The target was a phosphoesterase, of which the sequence shown may be a single domain: MTRILVISDTHVREFRELPEGIQQAAREAEWVVHCGDFISLGVLDELRRLTPHFVGVFGNADPSTVRQQLSHQVTFELEGRKIAVIHPHWGGHPDGLEKELALRFPDADVILFGHTHEPCNLKLKGTLLLNPGQGYASFMVPASMAILTVGRSEVSGELLTLTA
The starting binder was a nanobody, numbered here straight along its chain: QVQLVESGGGVVQAGGSLRLSCAASGSGFRLIIMAWYRQAPGNVRRLVAAISVERGKTNYEDSVRGRFTISRDNAENTVSLQMNSLKPEDTAIYYCNVDFYDGVRGSESYSWGQGTQVTVSS

A model of the two together, with the target as the first chain:
């Protein structure tokens, strides 16, 4: 069983500006996935430095300094499970996004995604779709993160809403 | 560095068939996923079908399941879409899309074809 901290859409300039729960989880995690929209190198560089295994993709709000270091998507295997990470760029049409992602990656057991700022923990036809929500608090939207647990026989996600 | 050449579009009566083809060319890449999207007038581009290169697994959007068949030829880096029992609502520009590993950049990337028009008359 491997545990992965999943965060996205953090939209702060420095690691110390992240919600305390995210900061603590990142310092303790062996695996961190960031699903895009860092907005600066401050968060990216610190996550890479702190965690033994970091995976990140760029999002639509990321500047060239971030985009040059990351890809639009990443696929990898862990515990024999195929994991896809993507920040969907194609228009922000929310109806059917999860279904379309599941169709887009026929081999994926798990799809980690951002962009909507809305937490999602959904299984479609054997594929787990997990969006950790936004990694900062805004007026009507709390901060959140997710824990992905990957095993040879199963995968599961847990969404965690954070207090400021 | 991946170029896509699409072919096979055209005009057909309802109930007819068409076969679309898309060949990927270039150097220093390895295909991961090949897909067909379509864009009907006034709508956004939507996924129609996808196939994985390694395992050959296929997925279809619900309205085409049972009528369309996606297939691949890994030796020729080609993806095809056999479209049977065509309906007027299948009228759209069809786009080939691939995900690939770019050996020069050391990262995953994607490429789109130019699109080919499919028109189904009633």
């Amino acid at each position: 069983m491997t545990r992965i901290l999943v965060i996205s859409d953090t939209h702060v300039r420095e690691f110390r500006e992240l919600p305390e729960g995210i900061q603590q989880a990142a310092r303790e995690a062996e695996w961190v996935v960031h699903c895009g929209d860092f907005i600066s190198l401050g968060v990216l560089d610190e996550l890479r430095r702190l965690t033994p295994h970091f995976v990140g993709v760029f999002g639509n709000a990321d500047p060239s300094t971030v985009r040059q270091q990351l890809s639009h998507q990443v696929t990898f295997e862990l515990e024999g499970r195929k994991i896809a990470v993507i920040h969907p760029h194609w228009g922000g049409h929310p109806d059917g996004l999860e279904k379309e992602l599941a169709l887009r990656f026929p081999d994926a057991d798990v799809i980690l995604f951002g962009h909507t700022h809305e937490p999602c923990n959904l299984k479609l036809k054997g594929t787990l779709l997990l969006n950790p929500g936004q990694g900062y608090a805004s007026f009507m939207v709390p901060a959140s993160m997710a824990i992905l647990t990957v095993g040879r026989s199963e995968v599961s996600g847990e969404l965690l809403t954070l207090t400021a | 560095q991946v170029q896509l050449v699409e072919s096979g579009g055209g005009v057909v009566q309802a109930g007819g068939s068409l076969r679309l083809s898309c060949a990927a060319s270039g150097s220093g890449f390895r295909l991961i996923i090949m897909a067909w999207y379509r864009q009907a007038p006034g709508n956004v581009r939507r996924l129609v079908a996808a196939i994985s290169v390694e395992r050959g697994k296929t997925n279809y959007e619900d309205s085409v399941r049972g009528r369309f068949t996606i297939s691949r030829d890994n030796a020729e880096n080609t993806v095809s879409l056999q479209m049977n029992s065509l309906k007027p609502e299948d009228t759209a520009i069809y786009y080939c899309n691939v995900d690939f590993y770019d050996g020069v950049r050391g990262s995953e990337s994607y490429s789109w074809g130019q699109g080919t028009q499919v028109t189904v008359s009633s």
The structures and the effects of every swap were computed, the latter from scores of the modelled interface, and nothing was tested by experiment.

The first mutant carried E54I. In the starting design, E54 sat in the binder's CDR2 and formed a salt bridge with target K82. The swap was predicted to diminish binding greatly, and the starting design remained the running best. No dependable placement of the mutant on the target emerged, so no new contacts could be read for I54. The likely reason is charge: isoleucine has none, and so could not have answered the lysine.

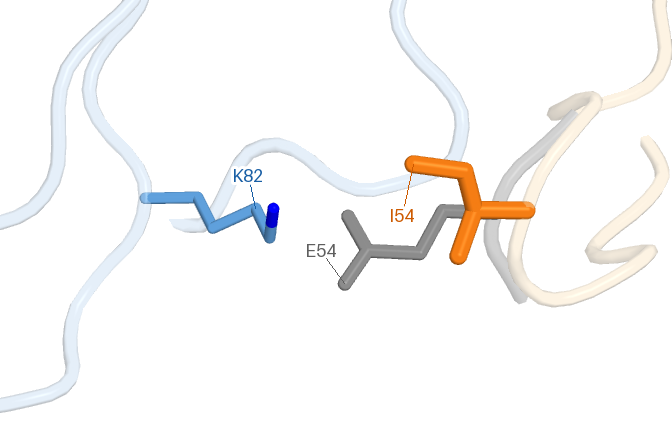
Close-up of E54I laid onto the earlier design's pose, with the old side chain in gray, the new one in orange and target K82 in blue. In every panel, a dashed line is a polar contact in that particular model; the text goes by what most predictions agree on, which may be fewer bonds.

The next mutant combined N59Y/R105G/Y110H. Binder N59, in CDR2, hydrogen-bonded through its side chain to the backbone of target A102 and L103 and lay against L103 and P106. In CDR3, R105 made only slight contact with target L70, while Y110 rested on target H72. Together the swaps ranked far worse than the running best and were dropped. The model gave no trustworthy pose from which to read their contacts. Tyrosine lacks the side-chain amide of asparagine, which may have cost the backbone contacts, but three changes at once left the blame unassigned.

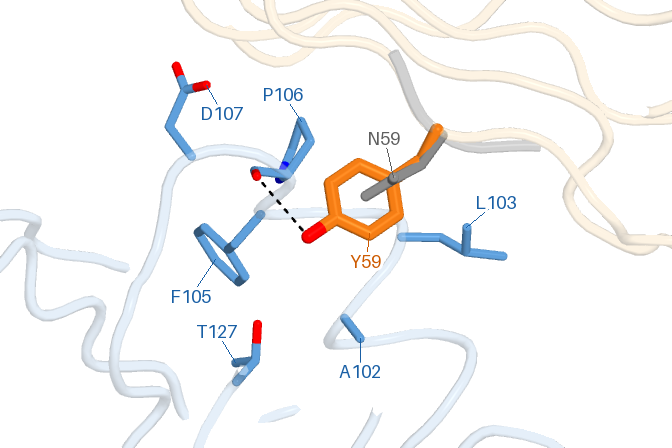
Close-up of N59Y, with target residues A102, L103, F105, P106, D107 and T127 drawn.

K57I was then tried alone on the starting design. Binder K57, also in CDR2, packed against target P106. The swap was expected to hurt binding severely, and it was not kept. The modelled complex was too uncertain to show what I57 would touch. The earlier contact did not explain so large a loss, since isoleucine can also pack against a proline.

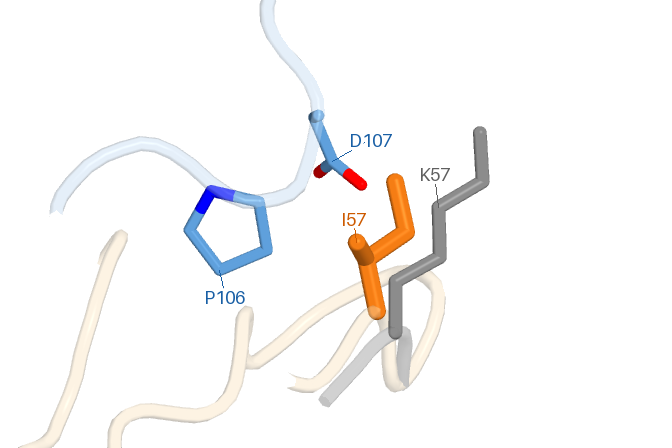
Close-up of K57I laid onto the earlier design's pose, with target P106 and D107 drawn.

Another triple mutant, I33M/N59W/Y110W, touched three separate parts of the binding surface. Binder I33, in CDR1, packed on target F105; N59 held the backbone of target A102 and L103; and Y110 covered target H72. The combination was predicted to be strongly damaging, leaving the starting design as the running best. Its docking could not be resolved with any certainty. Tryptophan at 59 is much larger than asparagine and has no amide side chain, which may have contributed, although the other two swaps could not be cleared.

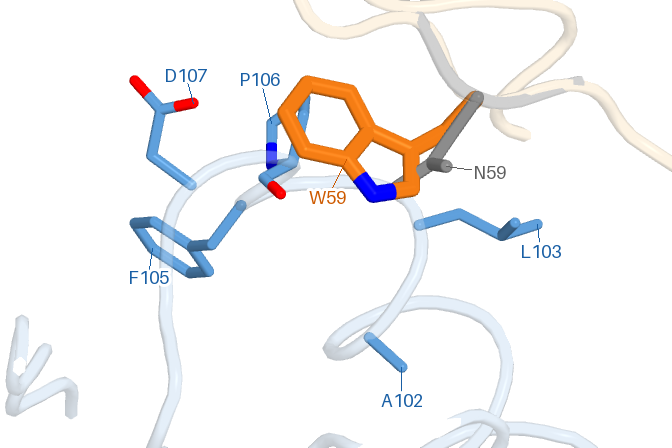
Close-up of N59W laid onto the earlier design's pose, with target A102, L103, F105, P106 and D107 drawn.

I33P/N59D/S107P changed two of the same positions again, along with binder S107 in CDR3, which only grazed target S71. As before, I33 had packed on target F105, and N59 had bonded to the backbone of target A102 and L103. The mutant ranked far worse than the running best and was set aside. Its arrangement on the target was not reliably predicted. The swaps introduced two prolines, which restrict the backbone, and a negative charge at 59; any of these might have been responsible.

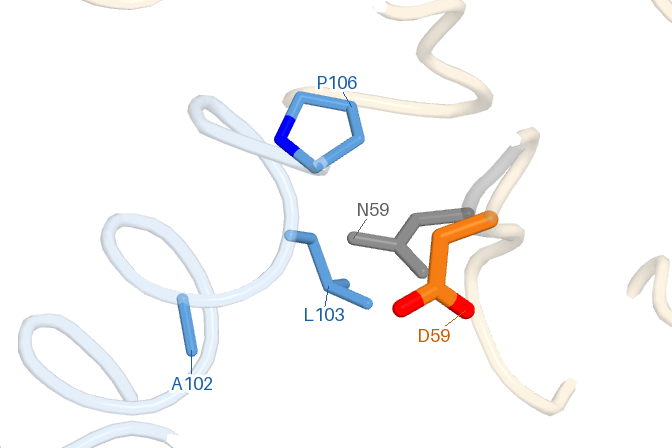
Close-up of N59D laid onto the earlier design's pose, with target A102, L103 and P106 drawn.

S52H altered a single CDR2 residue. Binder S52 made a hydrogen bond to target D107. Exchanging it for histidine brought a large predicted loss, so serine stayed. No firm pose was available to show where H52 might go. Histidine is a polar residue too, so its greater bulk is the more plausible problem.

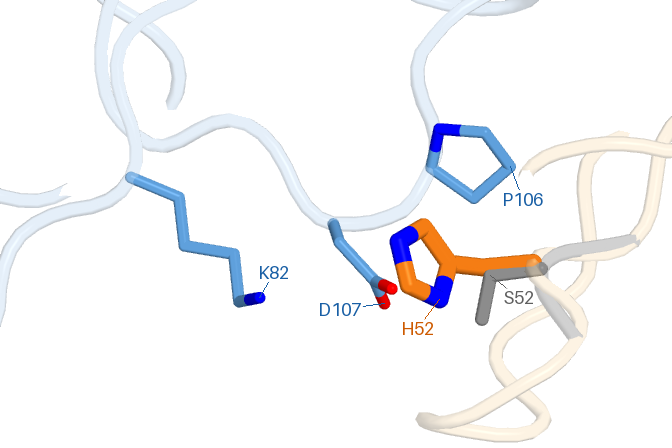
Close-up of S52H laid onto the earlier design's pose, with target K82, P106 and D107 drawn.

E54G returned to the CDR2 glutamate that paired with target K82. This swap, too, was predicted to diminish binding by a wide margin, and E54 was retained. The complex again lacked a settled geometry. Glycine and isoleucine differ greatly in size, but neither carries a charge, which supports the inference that the salt bridge mattered.

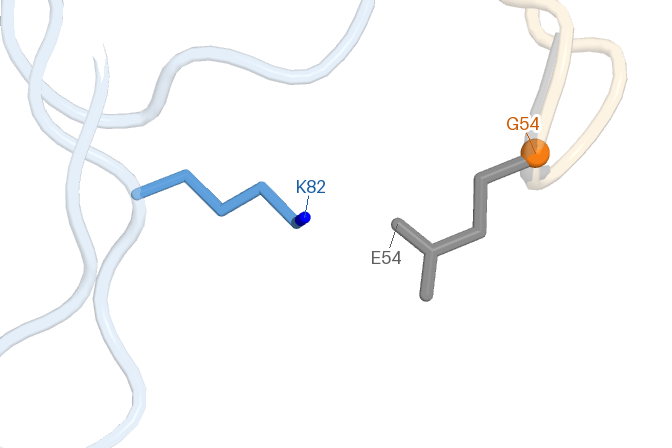
Close-up of E54G laid onto the earlier design's pose, with target K82 drawn.

D99V moved to CDR3. Binder D99 hydrogen-bonded to target Q73 and formed a salt bridge with target R104. The valine mutant ranked worse than the running best, a plain rather than a drastic loss, and was not carried forward. Its contacts could not be assigned with confidence. Valine could not have kept either polar interaction, but this one mutant did not show whether that caused the loss.

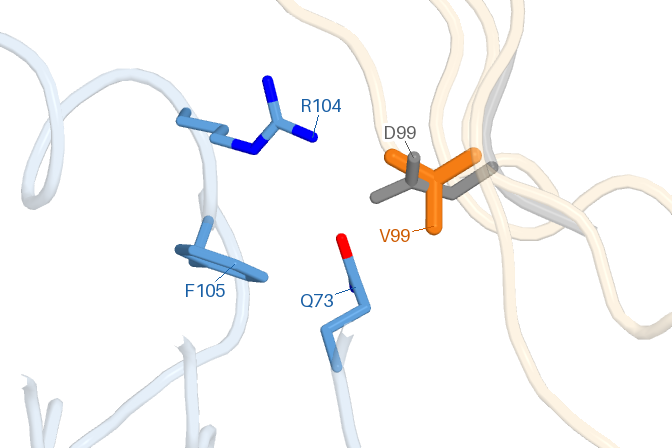
Close-up of D99V, with target Q73, R104 and F105 drawn.

D99A placed a smaller apolar residue at the same position, again in exchange for the contacts with target Q73 and R104. It was predicted to boost binding by a large margin and became the running best. A99 itself only brushed Q73 and R104. Elsewhere, binder S52 now packed on target P106, R105 hydrogen-bonded through its side chain to the backbone of Q68, and S109 hydrogen-bonded to H72. Since alanine gave up the same polar contacts as valine, their loss could not by itself explain the valine result; a small side chain may simply have suited this spot better.

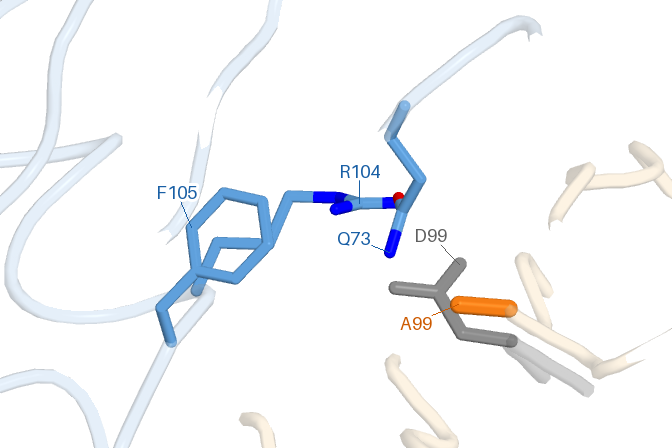
Close-up of D99A, with target Q73, R104 and F105 drawn.

On this new background, R105Q/S109Q/Y110K changed three CDR3 residues. Binder R105 held the backbone of target Q68, S109 bonded to and packed on H72, and Y110 packed on H72 and W90. The mutant ranked far worse, and the D99A design remained the running best. The predicted complex was too poorly defined to trace the new side chains. Lysine has no aromatic ring to set against H72 and W90, which may have been part of the trouble, but the three effects were not separated.

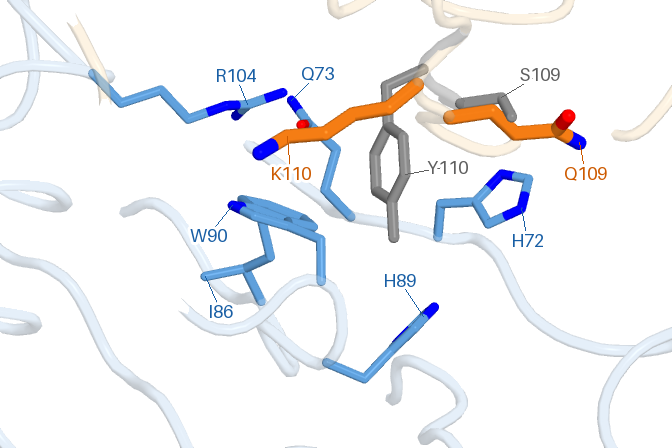
Close-up of S109Q and Y110K laid onto the earlier design's pose, with target H72, Q73, I86, H89, W90 and R104 drawn.

A99W tested the opposite extreme of size at CDR3 position 99, where alanine only brushed target Q73 and R104. Tryptophan was predicted to be severely damaging, and alanine was kept. No convincing pose supported any new contact. Size again offered the simplest reading, since the small alanine outranked both valine and the much larger tryptophan.

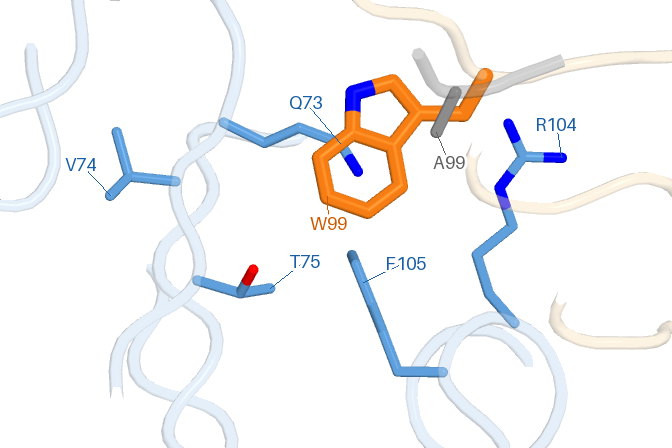
Close-up of A99W, with target Q73, V74, T75, R104 and F105 drawn.

S107L was made alone in CDR3, where binder S107 had only grazed target S71. The swap was predicted to be tolerated: it ranked level with the running best, which was left unchanged. L107 did find new neighbors, packing on target Q69 and L70. The added apolar surface evidently brought no clear predicted advantage by itself.

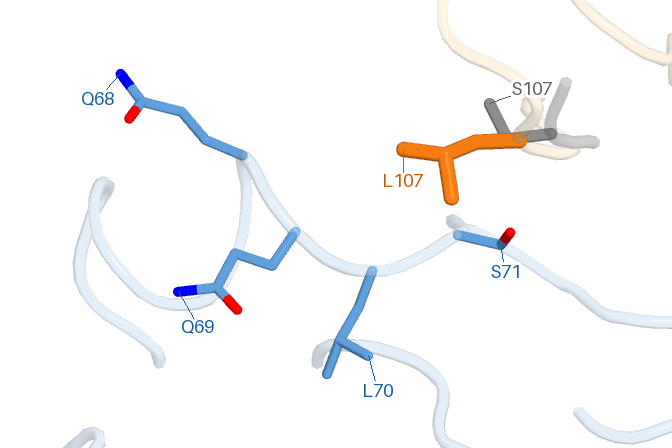
Close-up of S107L, with target Q68, Q69, L70 and S71 drawn.

E108D shortened an acidic CDR3 side chain. Binder E108 hydrogen-bonded through its side chain to target Q73 and T75, including the backbone of T75, and packed on Q73, V74 and T75; its backbone also paired with that of H72. Aspartate was expected to hurt binding badly, so the glutamate stayed. The mutant's position on the target was left unresolved. The charge was unchanged, which points to the shorter side chain as the likely weakness.

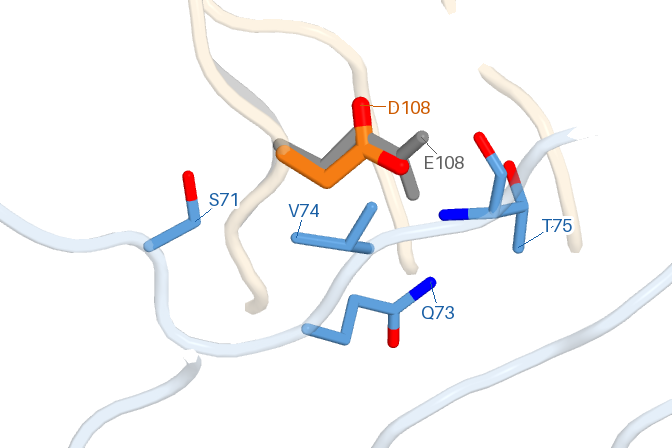
Close-up of E108D laid onto the earlier design's pose, with target S71, Q73, V74 and T75 drawn.

I51S/N97K/S109P combined one CDR2 swap with two in CDR3. Binder I51 lightly touched target P106, N97 hydrogen-bonded to R104, and S109 bonded to and packed on H72. The mutant was predicted to bind far less well than the running best and was discarded. Its interface could not be modelled securely. Lysine at 97 would have set a positive charge near that of R104, a possible source of repulsion, though the serine and proline swaps may also have done harm.

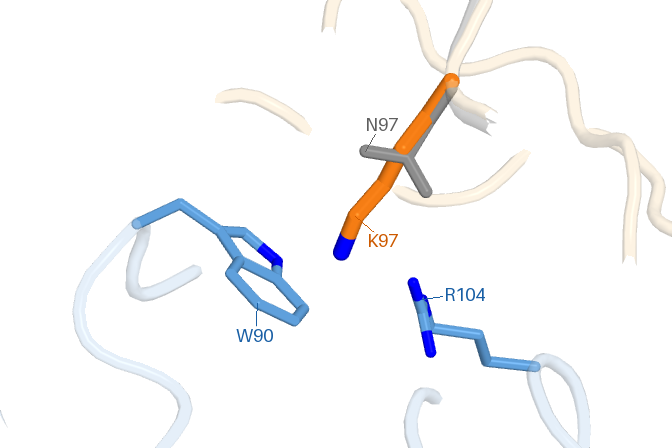
Close-up of N97K laid onto the earlier design's pose, with target W90 and R104 drawn.

G28N/S107L/Y110F brought back the leucine at 107 alongside two other swaps. Binder G28, in CDR1, had no steady contact with the target; S107 grazed S71; and Y110 packed on H72 and W90. The mutant ranked better than the running best, a plain gain, and replaced it with all three swaps. N28 still made no steady contact, while L107 packed on target Q69 and L70. F110 packed on H72, Q73, I86, W90 and R104, and its backbone hydrogen-bonded to H72; binder A50 also gained packing on P106. S107L had been neutral alone, so the less polar ring at 110 may have helped, but the gain belonged to the combination.

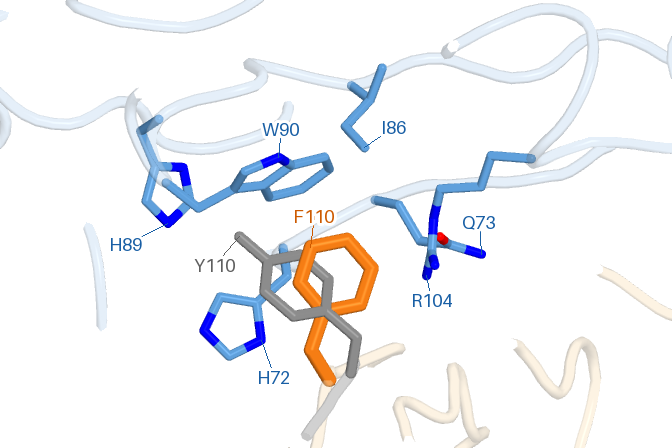
Close-up of Y110F, with target H72, Q73, I86, H89, W90 and R104 drawn.

N59W/S109L/F110H was built on that design. Binder N59 still held the backbone of target A102 and L103 and packed on L103 and P106, S109 hydrogen-bonded to H72, and F110 packed across H72, Q73, I86, W90 and R104. A large predicted loss followed, and none of the swaps was kept. The resulting pose was too doubtful to interpret. Histidine is smaller and more polar than phenylalanine, a possible handicap among these neighbors, but the changes at 59 and 109 were equally open to suspicion.

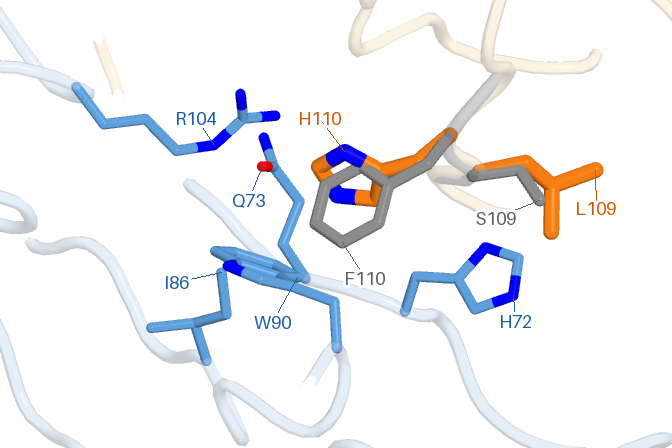
Close-up of S109L and F110H laid onto the earlier design's pose, with target H72, Q73, I86, W90 and R104 drawn.

S52K/S109L/F110W kept a large aromatic at 110 but changed two serines. Binder S52 packed on target P106 and bonded to D107, S109 bonded to H72, and F110 had the same broad packing as before. The mutant ranked far worse, so the running best stood. Where the new side chains would lie remained unclear. Lysine is much bulkier than serine, which may have been awkward at 52, but the combination did not isolate that effect.

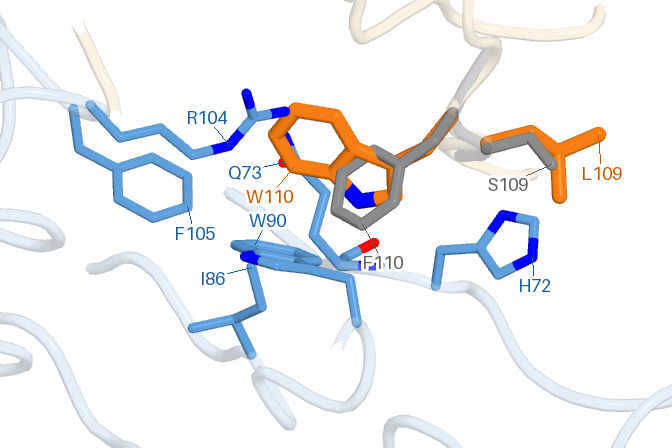
Close-up of S109L and F110W laid onto the earlier design's pose, with target H72, Q73, I86, W90, R104 and F105 drawn.

K57R/T58A/F110W tried tryptophan at 110 beside two CDR2 swaps. Binder K57 packed on target P106 and hydrogen-bonded to its backbone, T58 barely reached P106, and F110 packed on H72, Q73, I86, W90 and R104. Together the swaps were predicted to be advantageous, a plain gain, and all three were carried forward. R57 made only light contact with P106 and D107, and A58 made none that lasted. W110 kept the backbone hydrogen bond to H72 and packed on H72, Q73, I86, H89 and W90, giving up R104. Packing by A50 on P106 and the hydrogen bond from S109 to H72 were also lost. The broad aromatic surface at 110 is the likeliest source of the gain, though no mutant tested it alone.

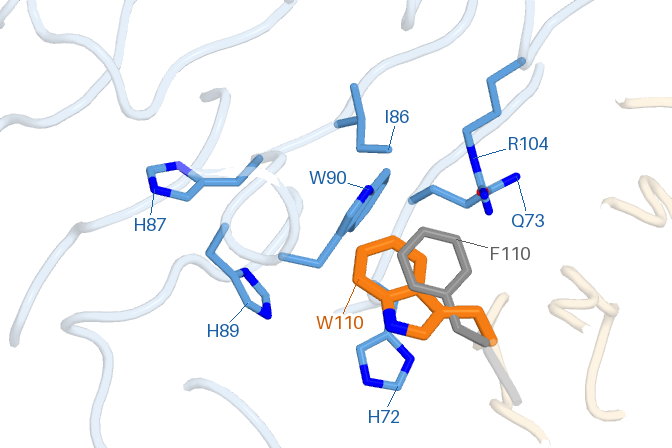
Close-up of F110W, with target H72, Q73, I86, H87, H89, W90 and R104 drawn.

This mutant was the overall best, and it ranked far better than the starting design. It differed from the start by G28N, K57R, T58A, D99A, S107L and Y110W: QVQLVESGGGVVQAGGSLRLSCAASGSNFRLIIMAWYRQAPGNVRRLVAAISVERGRANYEDSVRGRFTISRDNAENTVSLQMNSLKPEDTAIYYCNVAFYDGVRGLESWSWGQGTQVTVSS

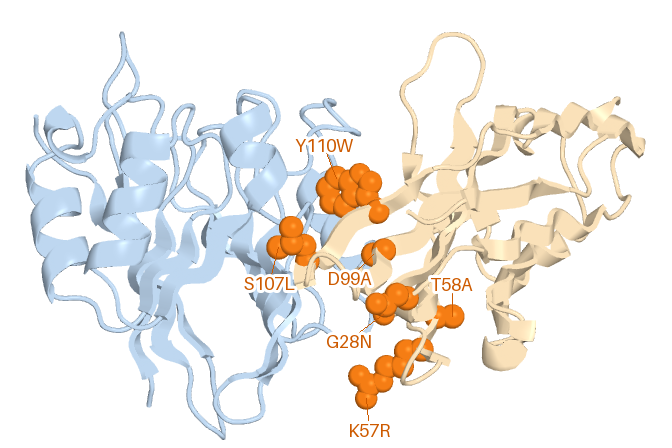
The whole final complex, with the target in pale blue, the binder in pale orange and the side chains that differ from the start as orange spheres.

Taken together, the predictions favored a binder that meets this target with a few exact polar contacts and one broad aromatic patch. At 54, they favored an acid to pair with target K82; both uncharged replacements fared far worse. At 108, they favored glutamate, whose longer side chain reached Q73 and T75, over aspartate. At 52, small serine beside P106 and D107 was preferred to histidine, and the lysine result agreed, though only within a combination.

Position 99 called for a small side chain: alanine ranked well above aspartate, while valine and tryptophan both lost ground. At 110, a large aromatic facing H72, I86 and W90 appeared in every improved design after D99A. Phenylalanine and then tryptophan came with gains, but tryptophan also appeared in two failed combinations, so its partners or the background mattered. Histidine and lysine there were found only in losing combinations.

Asparagine at 59, bound to the backbone of A102 and L103, was best left alone, as was serine at 109, although their replacements were never tested singly. Position 107 accepted leucine without a clear benefit of its own. At 57, isoleucine was strongly disfavored, whereas arginine was accepted as part of a winning combination. The main things to avoid, on these predictions, were losing the acid at 54, shortening the one at 108, and adding bulk at 52 or 99.